Designing a minibinder for a Sorangium FHA domain protein

The target is an FHA domain protein from Sorangium: MRGRDATAKVPPWTVRGAGSAYTRRIVEDSGDIIELARVMPRDRFVRQVTNLLLVVSEAGPDNQQIAFRTVAASPAAHRKPPPPPGPASEVFQLVKAKGNPYLDQISVGRTRNCDVVLRHPSVSKLHAHFRRNEQGQLVLIDNGSQNGTRVNGKLLSESEPQEVSVGDVIQFGRLTTSLLDAAALFDLVREQARLARDQANR

The starting binder is: MTLKEFEEKFSEELDKLAAGESTKEERREFLREVLNTDFDDDEREEVSDMLIVFAVHARKKGEYEFAKKLSEKAKKLDQ

Modelled complex:
């Protein structure tokens, strides 16, 4: 009995450290990728940063406050989109760690042998993984994590693939992230810089 | 200098800066070569992006004057 893998091609994940003389060091460090967003033109930044991103934002009083009040006040059938995240504080690229197994997946977890290492106590050792389905759509799968995985507030069933898109809010346990591409990160960073200037001018 | 020469020296100088092995004389020589090069139109954006990357690293290491000069050249290349 043949599997279904022969009917679809899934693009390989970028391997960490692969690439041109563009130094992967600056792209791999959260502070450096955020600073590039502040200083590069948009189209150049987007060419430079080609991987999808998990972005951790600083929790602001308004962000936490809005999230709790919106969920409590809104009927589930007509939920508003999540409020925008606060300033980005950590950026994790969805890239394959050199030498890690399962080239078709990006593992997410607390331990250092995951492709994306989330050092939060509520995150399981091998919490979840990303892959692409046969249609090339990005999916997220919870690996039976202790504290669960949520996408836009919806708790995932263990091992059931959930399609995810740029702009989705993904919680790994209690750690809240946003799934972004380069353009979305750029726009977030520039809007937060604008808000900071407006506050300073008051 | 050629684009290939720039890429090689960029990689060397960035590695030295990251390792704390970059000297002031080496940074000045790199700047001199870059500032005196009239890169071709098809090379300008790539060189500018690489200089911006270097400037961010230099700023992180406290080399503010060097970073400023790299950023100034990158801006001129983008014009």
């Amino acid at each position: 009995m043949r599997g279904r893998d022969a009917t679809a091609k899934v693009p390989p994940w970028t391997v960490r450290g692969a690439g041109s003389a563009y130094t992967r060091r600056i792209v791999e460090d959260s502070g450096d990728i955020i600073e590039l967003a502040r200083v590069m033109p948009r189209d150049r930044f987007v060419r430079q940063v080609t991987n999808l991103l998990l972005v951790v934002s600083e929790a602001g009083p308004d962000n936490q406050q809005i999230a709790f009040r919106t969920v409590a006040a809104s009927p589930a059938a007509h939920r508003k989109p999540p409020p925008p995240p606060g300033p980005a504080s950590e950026v994790f690229q969805l890239v394959k760690a050199k030498g890690n197994p399962y080239l078709d997946q990006i593992s997410v977890g607390r331990t250092r042998n995951c492709d994306v290492v989330l050092r939060h106590p509520s995150v399981s050792k091998l919490h979840a993984h990303f892959r692409r389905n046969e249609q090339g759509q990005l999916v997220l799968i919870d690996n039976g994590s202790q504290n669960g995985t949520r996408v836009n507030g919806k708790l995932l069933s263990e091992s059931e693939p959930q399609e995810v898109s740029v702009g989705d809010v993904i919680q790994f346990g209690r750690l809240t992230t946003s799934l972004l591409d380069a353009a979305a990160l750029f726009d977030l960073v520039r809007e937060q810089a604008r808000l900071a200037r407006d506050q300073a001018n008051r | 200098m050629t684009l290939k020469e720039f890429e090689e020296k960029f990689s060397e100088e960035l590695d030295k800066l990251a390792a704390g092995e970059s000297t002031k004389e080496e940074r000045r020589e790199f700047l001199r070569e870059v500032l005196n090069t009239d890169f071709d139109d098809d090379e300008r954006e790539e060189v500018s992006d690489m200089l911006i990357v270097f400037a961010v690293h230099a700023r992180k290491k406290g080399e503010y004057e060097f970073a400023k000069k790299l950023s100034e050249k990158a801006k001129k290349l983008d014009q």

All structures and outcomes here are computed predictions about the binding interface, not measurements.

We begin with the binder swaps D15→S + E45→G + D49→E + I52→L. D15 forms a salt bridge with target R25, E45 and D49 both engage target R44 and R47, and I52 grazes target L36, V39 and M40. Now, when it comes to this variant, predicted binding gets worse, so the starting binder remains the parent sequence. No reliable binding arrangement emerges. Removing acidic partners of the arginines is a plausible cause, but no single swap can be blamed.

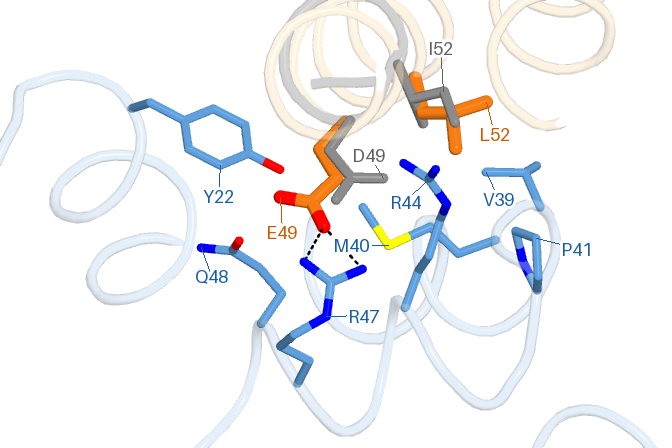
D49→E and I52→L, with old side chains in gray, new ones in orange, and target residues, including M40, R44 and R47, in blue. The close-ups each come from a single predicted structure, whose polar contacts are dashed; only those that persist from model to model count as bonds in the text.

A19→K changes a helix 1 residue with no lasting target contact. Against the parent sequence, it likely ties on predicted binding and is not kept. The lysine finds no partner either, which probably explains the tie.

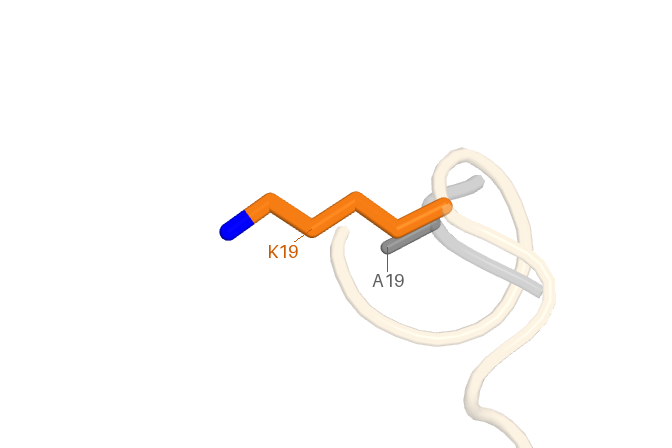
A19→K, with no target residue near enough to draw.

S48→Y replaces a helix 3 serine that hydrogen-bonds to target R44. Our model suggests that this swap hinders recognition of the target. The variant cannot be placed with confidence, perhaps because tyrosine is too bulky to put its hydroxyl where serine does.

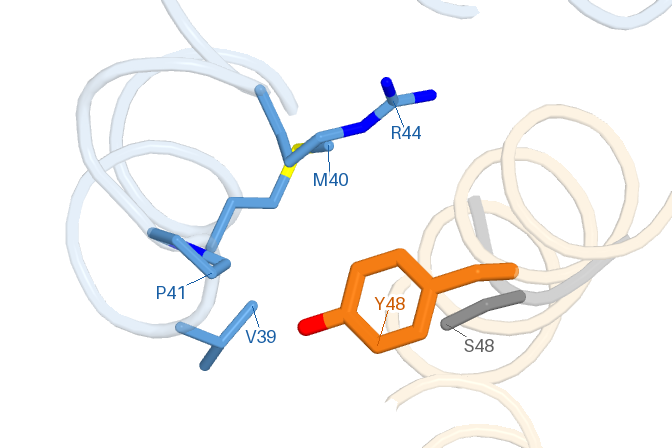
S48→Y beside target V39, M40, P41 and R44.

K4→R alters a helix 1 residue that has no steady hold on the target. With this swap, predicted binding stays about where it was, and the parent sequence stands. The charge is conserved, but the variant's placement is uncertain, so its contacts offer no explanation.

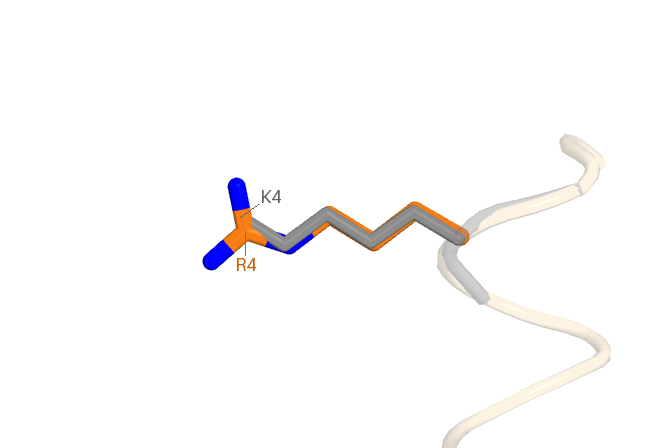
K4→R laid onto the parent's pose, with no target residue in range.

K24→E + A58→G + K75→E + K76→E changes positions in helices 2, 3 and 4, none in steady contact with the target. Against the parent sequence, this variant likely loses on predicted binding. It yields no dependable complex. Glycine may loosen helix 3, or the combined charge reversals may upset the binder's electrostatics, but these effects cannot be separated.

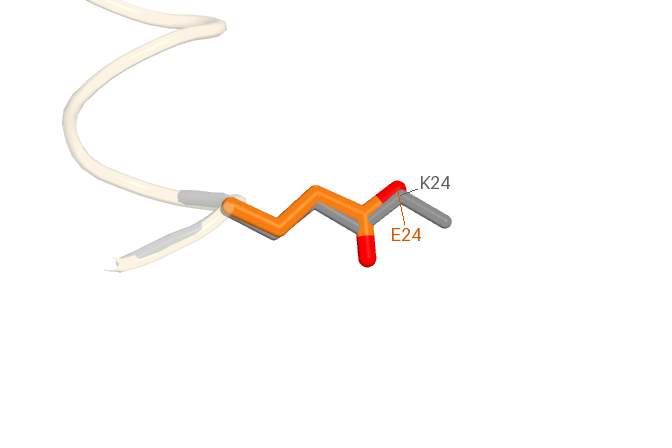
K24→E laid onto the parent's pose, with no target residue nearby.

In S11→E + A19→K + H57→N, only H57 starts with a partner, resting against target R25. Our model suggests that the combination enhances recognition, and it becomes the parent sequence. N57 keeps that contact and adds a hydrogen bond to R25, while E11 meets target S20 and A21. Binder L14 also reaches target A21, and D15 moves its salt bridge from target R25 to R24. K19 touches nothing steadily and was neutral alone, so the gain probably comes from one or both of the other swaps.

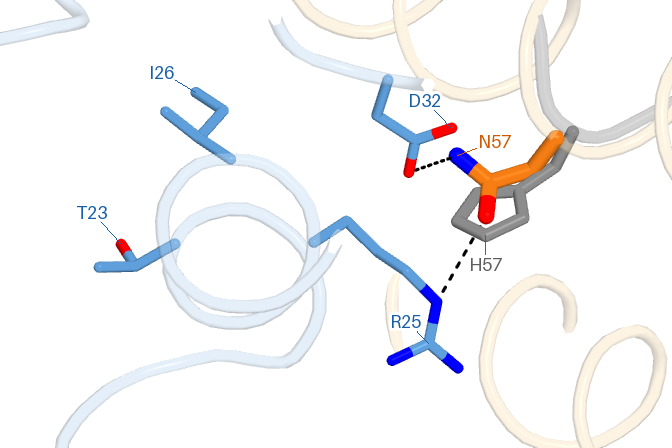
H57→N beside target T23, R25, I26 and D32.

D78→E lengthens a helix 4 acid that forms a salt bridge with target R44. When it comes to this swap, predicted binding gets worse. No trustworthy pose is found. Since the charge is unchanged, the bridge may depend on aspartate's shorter reach.

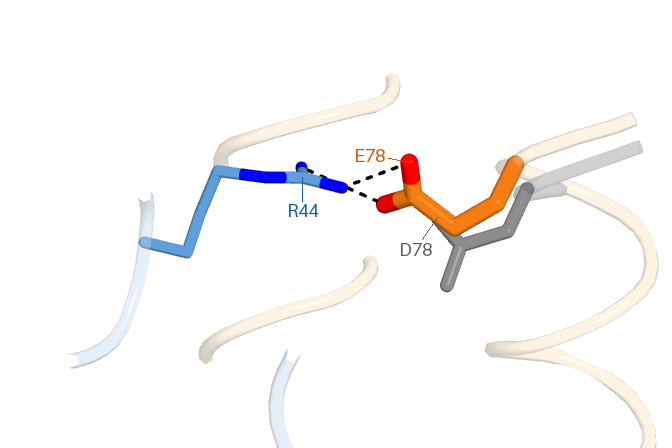
D78→E beside target R44.

I52→T replaces a helix 3 isoleucine that now lies against target M40. Against the parent sequence, it likely wins on predicted binding and is carried forward. Threonine only brushes target L36, V39 and M40. Elsewhere, E11 gains hydrogen bonds to target S20 and the backbone of A21 and Y22, while E45 loses its backbone hydrogen bond to target R44. The benefit may therefore lie in how the whole binder settles.

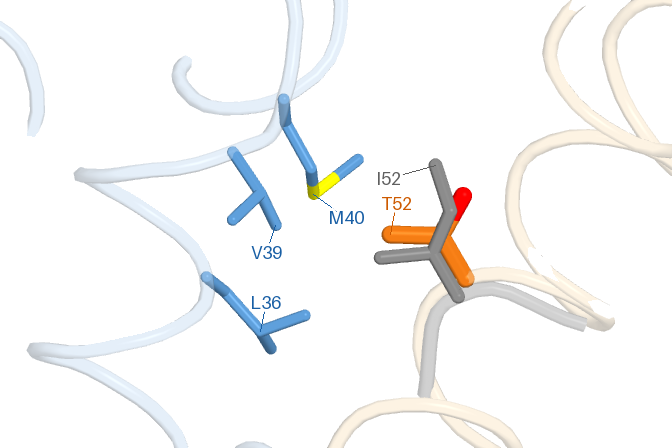
I52→T beside target L36, V39 and M40.

S48→E puts an acid in place of the serine bonded to target R44. Our model suggests that it severely hinders recognition. The binder has no convincing placement. Glutamate could pair with arginine, but here it may be too long, or too near the binder's own E45 and D49.

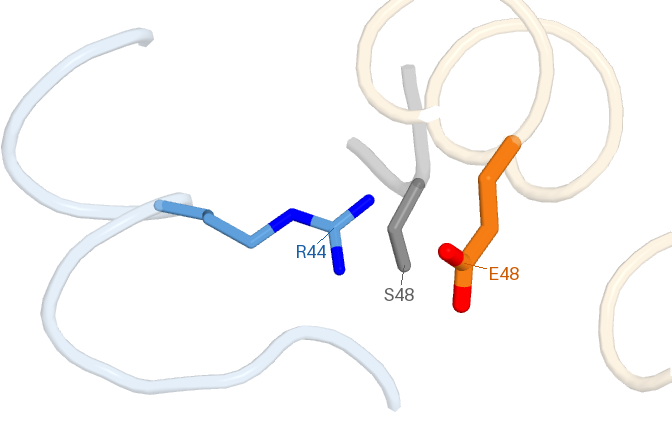
S48→E beside target R44.

T52→I + N57→H + R59→K acts on helix 3, where T52 skims the target's hydrophobic patch, N57 contacts target R25 and D32, and R59 forms a salt bridge with target E35. For this variant, predicted binding gets worse. The new residues keep much the same contacts, but E11 loses its hydrogen bonds to target S20 and Y22. This mirrors I52→T and points tentatively to position 52, though the other swaps may share the blame.

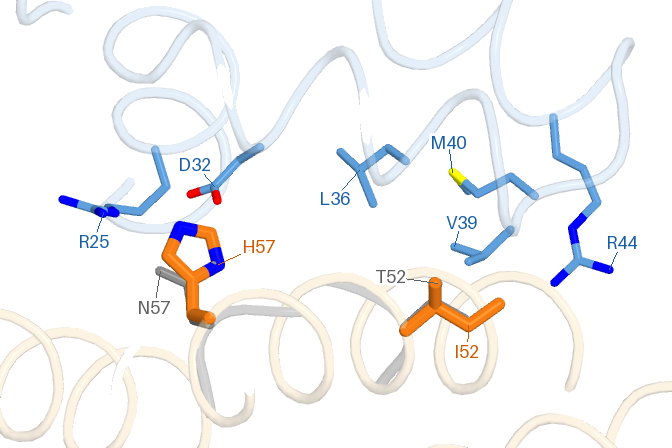
N57→H and T52→I among target R25, D32, L36, V39, M40 and R44.

S48→Q trades the serine that bonds to target R44 for a longer, neutral amide. Against the parent sequence, it likely loses heavily on predicted binding, and no clear docking results. Aromatic, acidic and neutral replacements all fare worse and all are larger than serine, so size seems a likelier common cause than charge.

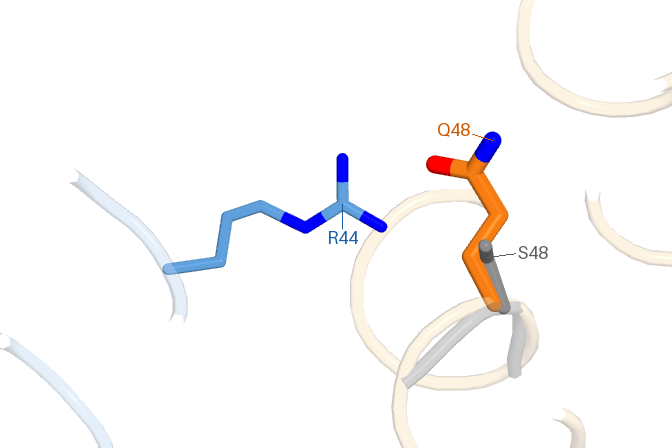
S48→Q laid onto the parent's pose beside target R44.

R59→H changes only the arginine paired with target E35. Our model suggests that this swap hinders recognition. Histidine makes no lasting contact, and N57 lets go of target R25 and D32. A shorter, mostly uncharged side chain probably cannot sustain the salt bridge.

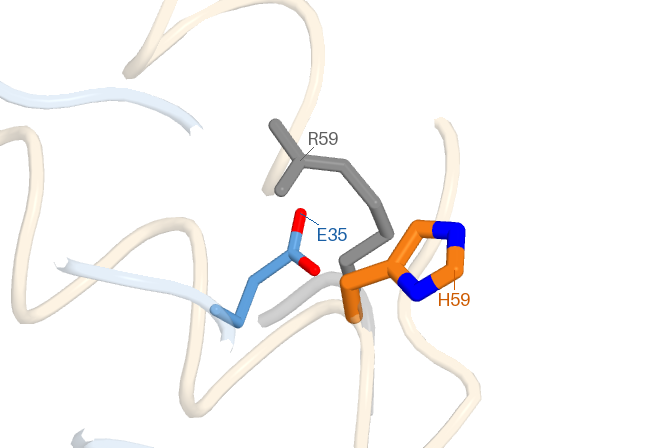
R59→H beside target E35.

A18→I enlarges a helix 1 alanine that just reaches target R25. With this swap, predicted binding gets much worse. Isoleucine finds no steady partner, and the hydrogen bonds from E11 to target Y22 and from N57 to target D32 disappear. The added bulk may disturb how the helices sit.

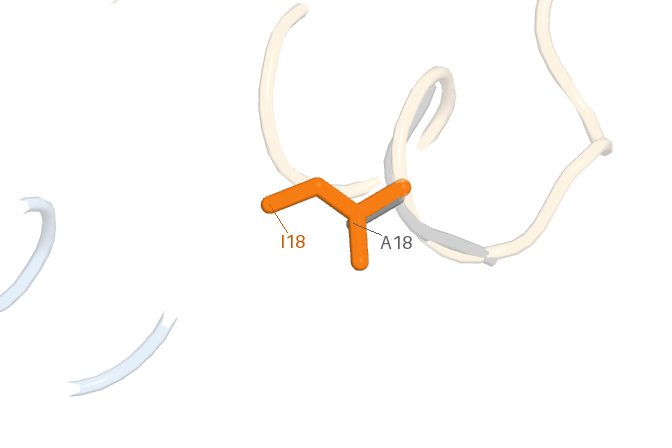
A18→I with the old binder laid onto the new pose and no target residue in range.

T52→W replaces the threonine lightly touching target L36, V39 and M40. It likely wins on predicted binding, giving a new parent sequence. Tryptophan rests on target V39 and M40, and the binder shifts. E7 meets target Y22, E45 regains its backbone bond to target R44, and D49 bridges to target R47, while E11 gives up bonds to target S20 and A21. Both hydrophobic contact and the new seating may contribute.

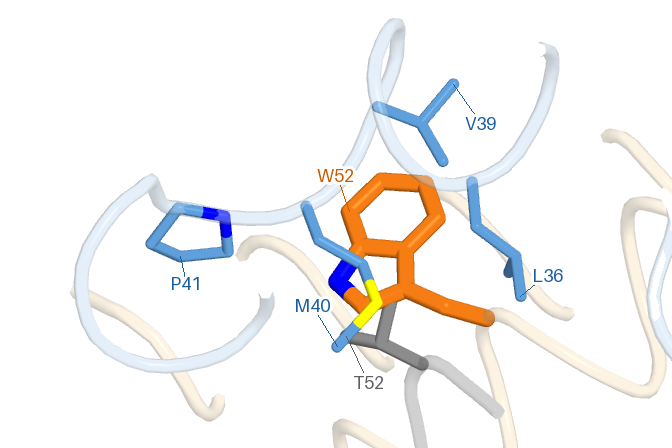
T52→W beside target L36, V39, M40 and P41.

E45→W replaces the helix 3 acid that holds target R44 and forms a salt bridge with target R47. Our model suggests that it greatly hinders recognition. No credible complex appears. Tryptophan cannot offset the arginines' charge, and its large ring may also crowd them.

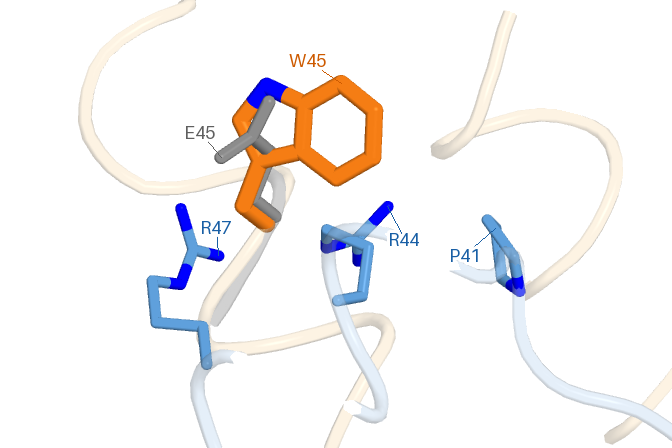
E45→W laid onto the parent's pose beside target P41, R44 and R47.

K4→R returns on the current parent sequence, where K4 still has no regular partner. This time, predicted binding gets worse. Arginine finds no partner either. D15 regains its bridge to target R25, but E7 leaves target Y22 and D49 loses its bridge to target R47. Nothing at position 4 itself explains why a once neutral swap now has a cost.

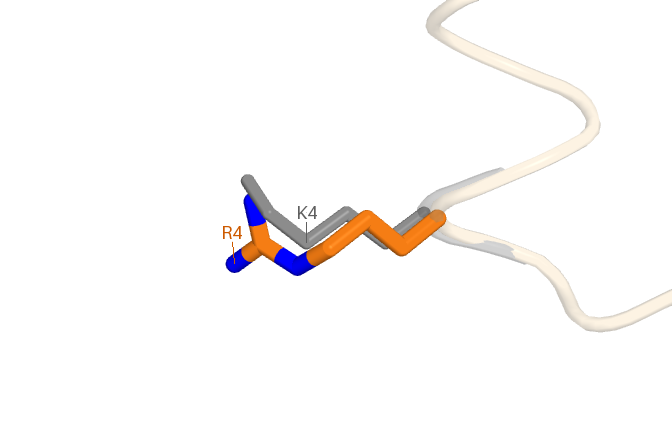
K4→R with the old binder laid onto the new pose and no target residue nearby.

In F10→Y + K24→E + E43→G + W52→T, F10 starts against target I26 and W52 against target V39 and M40, while K24 and E43 have no steady partners. Against the parent sequence, this variant likely wins on predicted binding by a wide margin and takes its place. Y10, E24 and G43 make no lasting contacts, and T52 only skims the hydrophobic patch. The binder shifts, however, bringing L14 onto target Y22, L17 onto target I26 and D15 into a salt bridge with target R25, while M50 leaves target Y22 and D78 leaves target P41. A better seating of helix 1 may explain the gain, but no one swap can be credited.

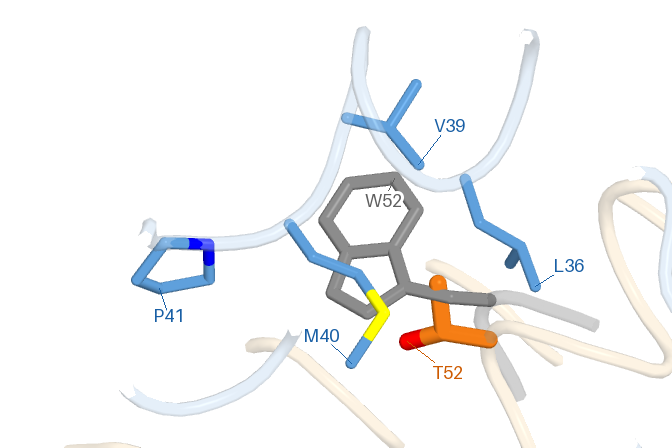
W52→T beside target L36, V39, M40 and P41.

V56→I adds one carbon to a helix 3 valine nestled against target D32, E35 and L36. Our model suggests that it severely hinders recognition. Isoleucine keeps those partners, V53 gains contact with target I26, and N57 bonds to target S30. But D15 and A18 lose target R25, and L17 loses target I26. The extra bulk may tilt helix 1 away.

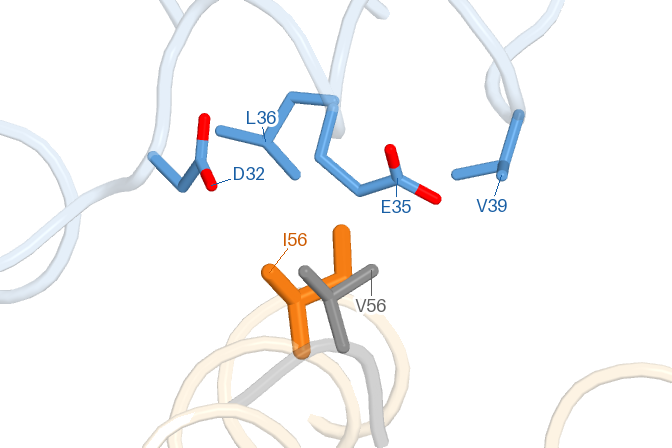
V56→I beside target D32, E35, L36 and V39.

The best design overall carries F10→Y + S11→E + A19→K + K24→E + E43→G + I52→T + H57→N. It is predicted to bind far better than the start, with a confidently modelled interface.

Its sequence is: MTLKEFEEKYEEELDKLAKGESTEEERREFLREVLNTDFDDDGREEVSDMLTVFAVNARKKGEYEFAKKLSEKAKKLDQ

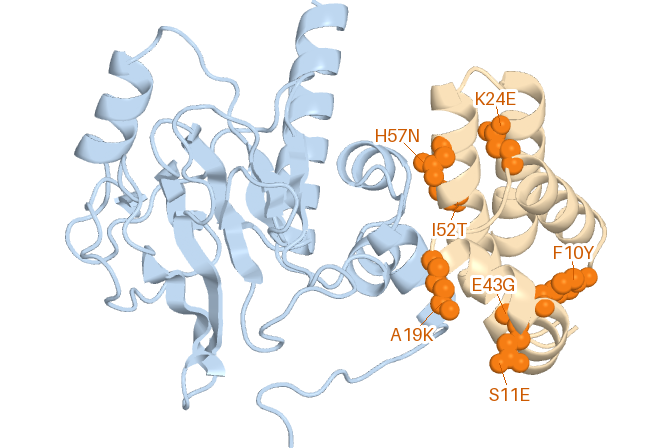
The final complex, with the target in pale blue, the binder in pale orange, and side chains that differ from the start as orange spheres.

The predictions favor a binder that meets target R44 and R47 with acids and a small hydroxyl: E45 and D49 bridge both arginines, while D78 and S48 hold R44. Nearby, binder E46 hydrogen-bonds to target T23 and Q48. Further along helix 3, hydrophobic M50 and F54 cover target I26, and V53 and V56 cover target L36. Polar N57 bonds to the backbone of target S30, and basic K60 pairs with target D32. Helix 1 supplies a second surface, with E7 and L14 on target Y22, L17 on target I26, and acidic D15 and small A18 at target R25.

At binder position 52, the predictions favor threonine or tryptophan over isoleucine, apparently through how the binder sits. They also favor keeping R59, although its salt bridge is not a steady part of the final interface. They argue against lengthening D78 and, most strongly, against replacing E45 with a bulky neutral residue or enlarging A18, S48 or V56.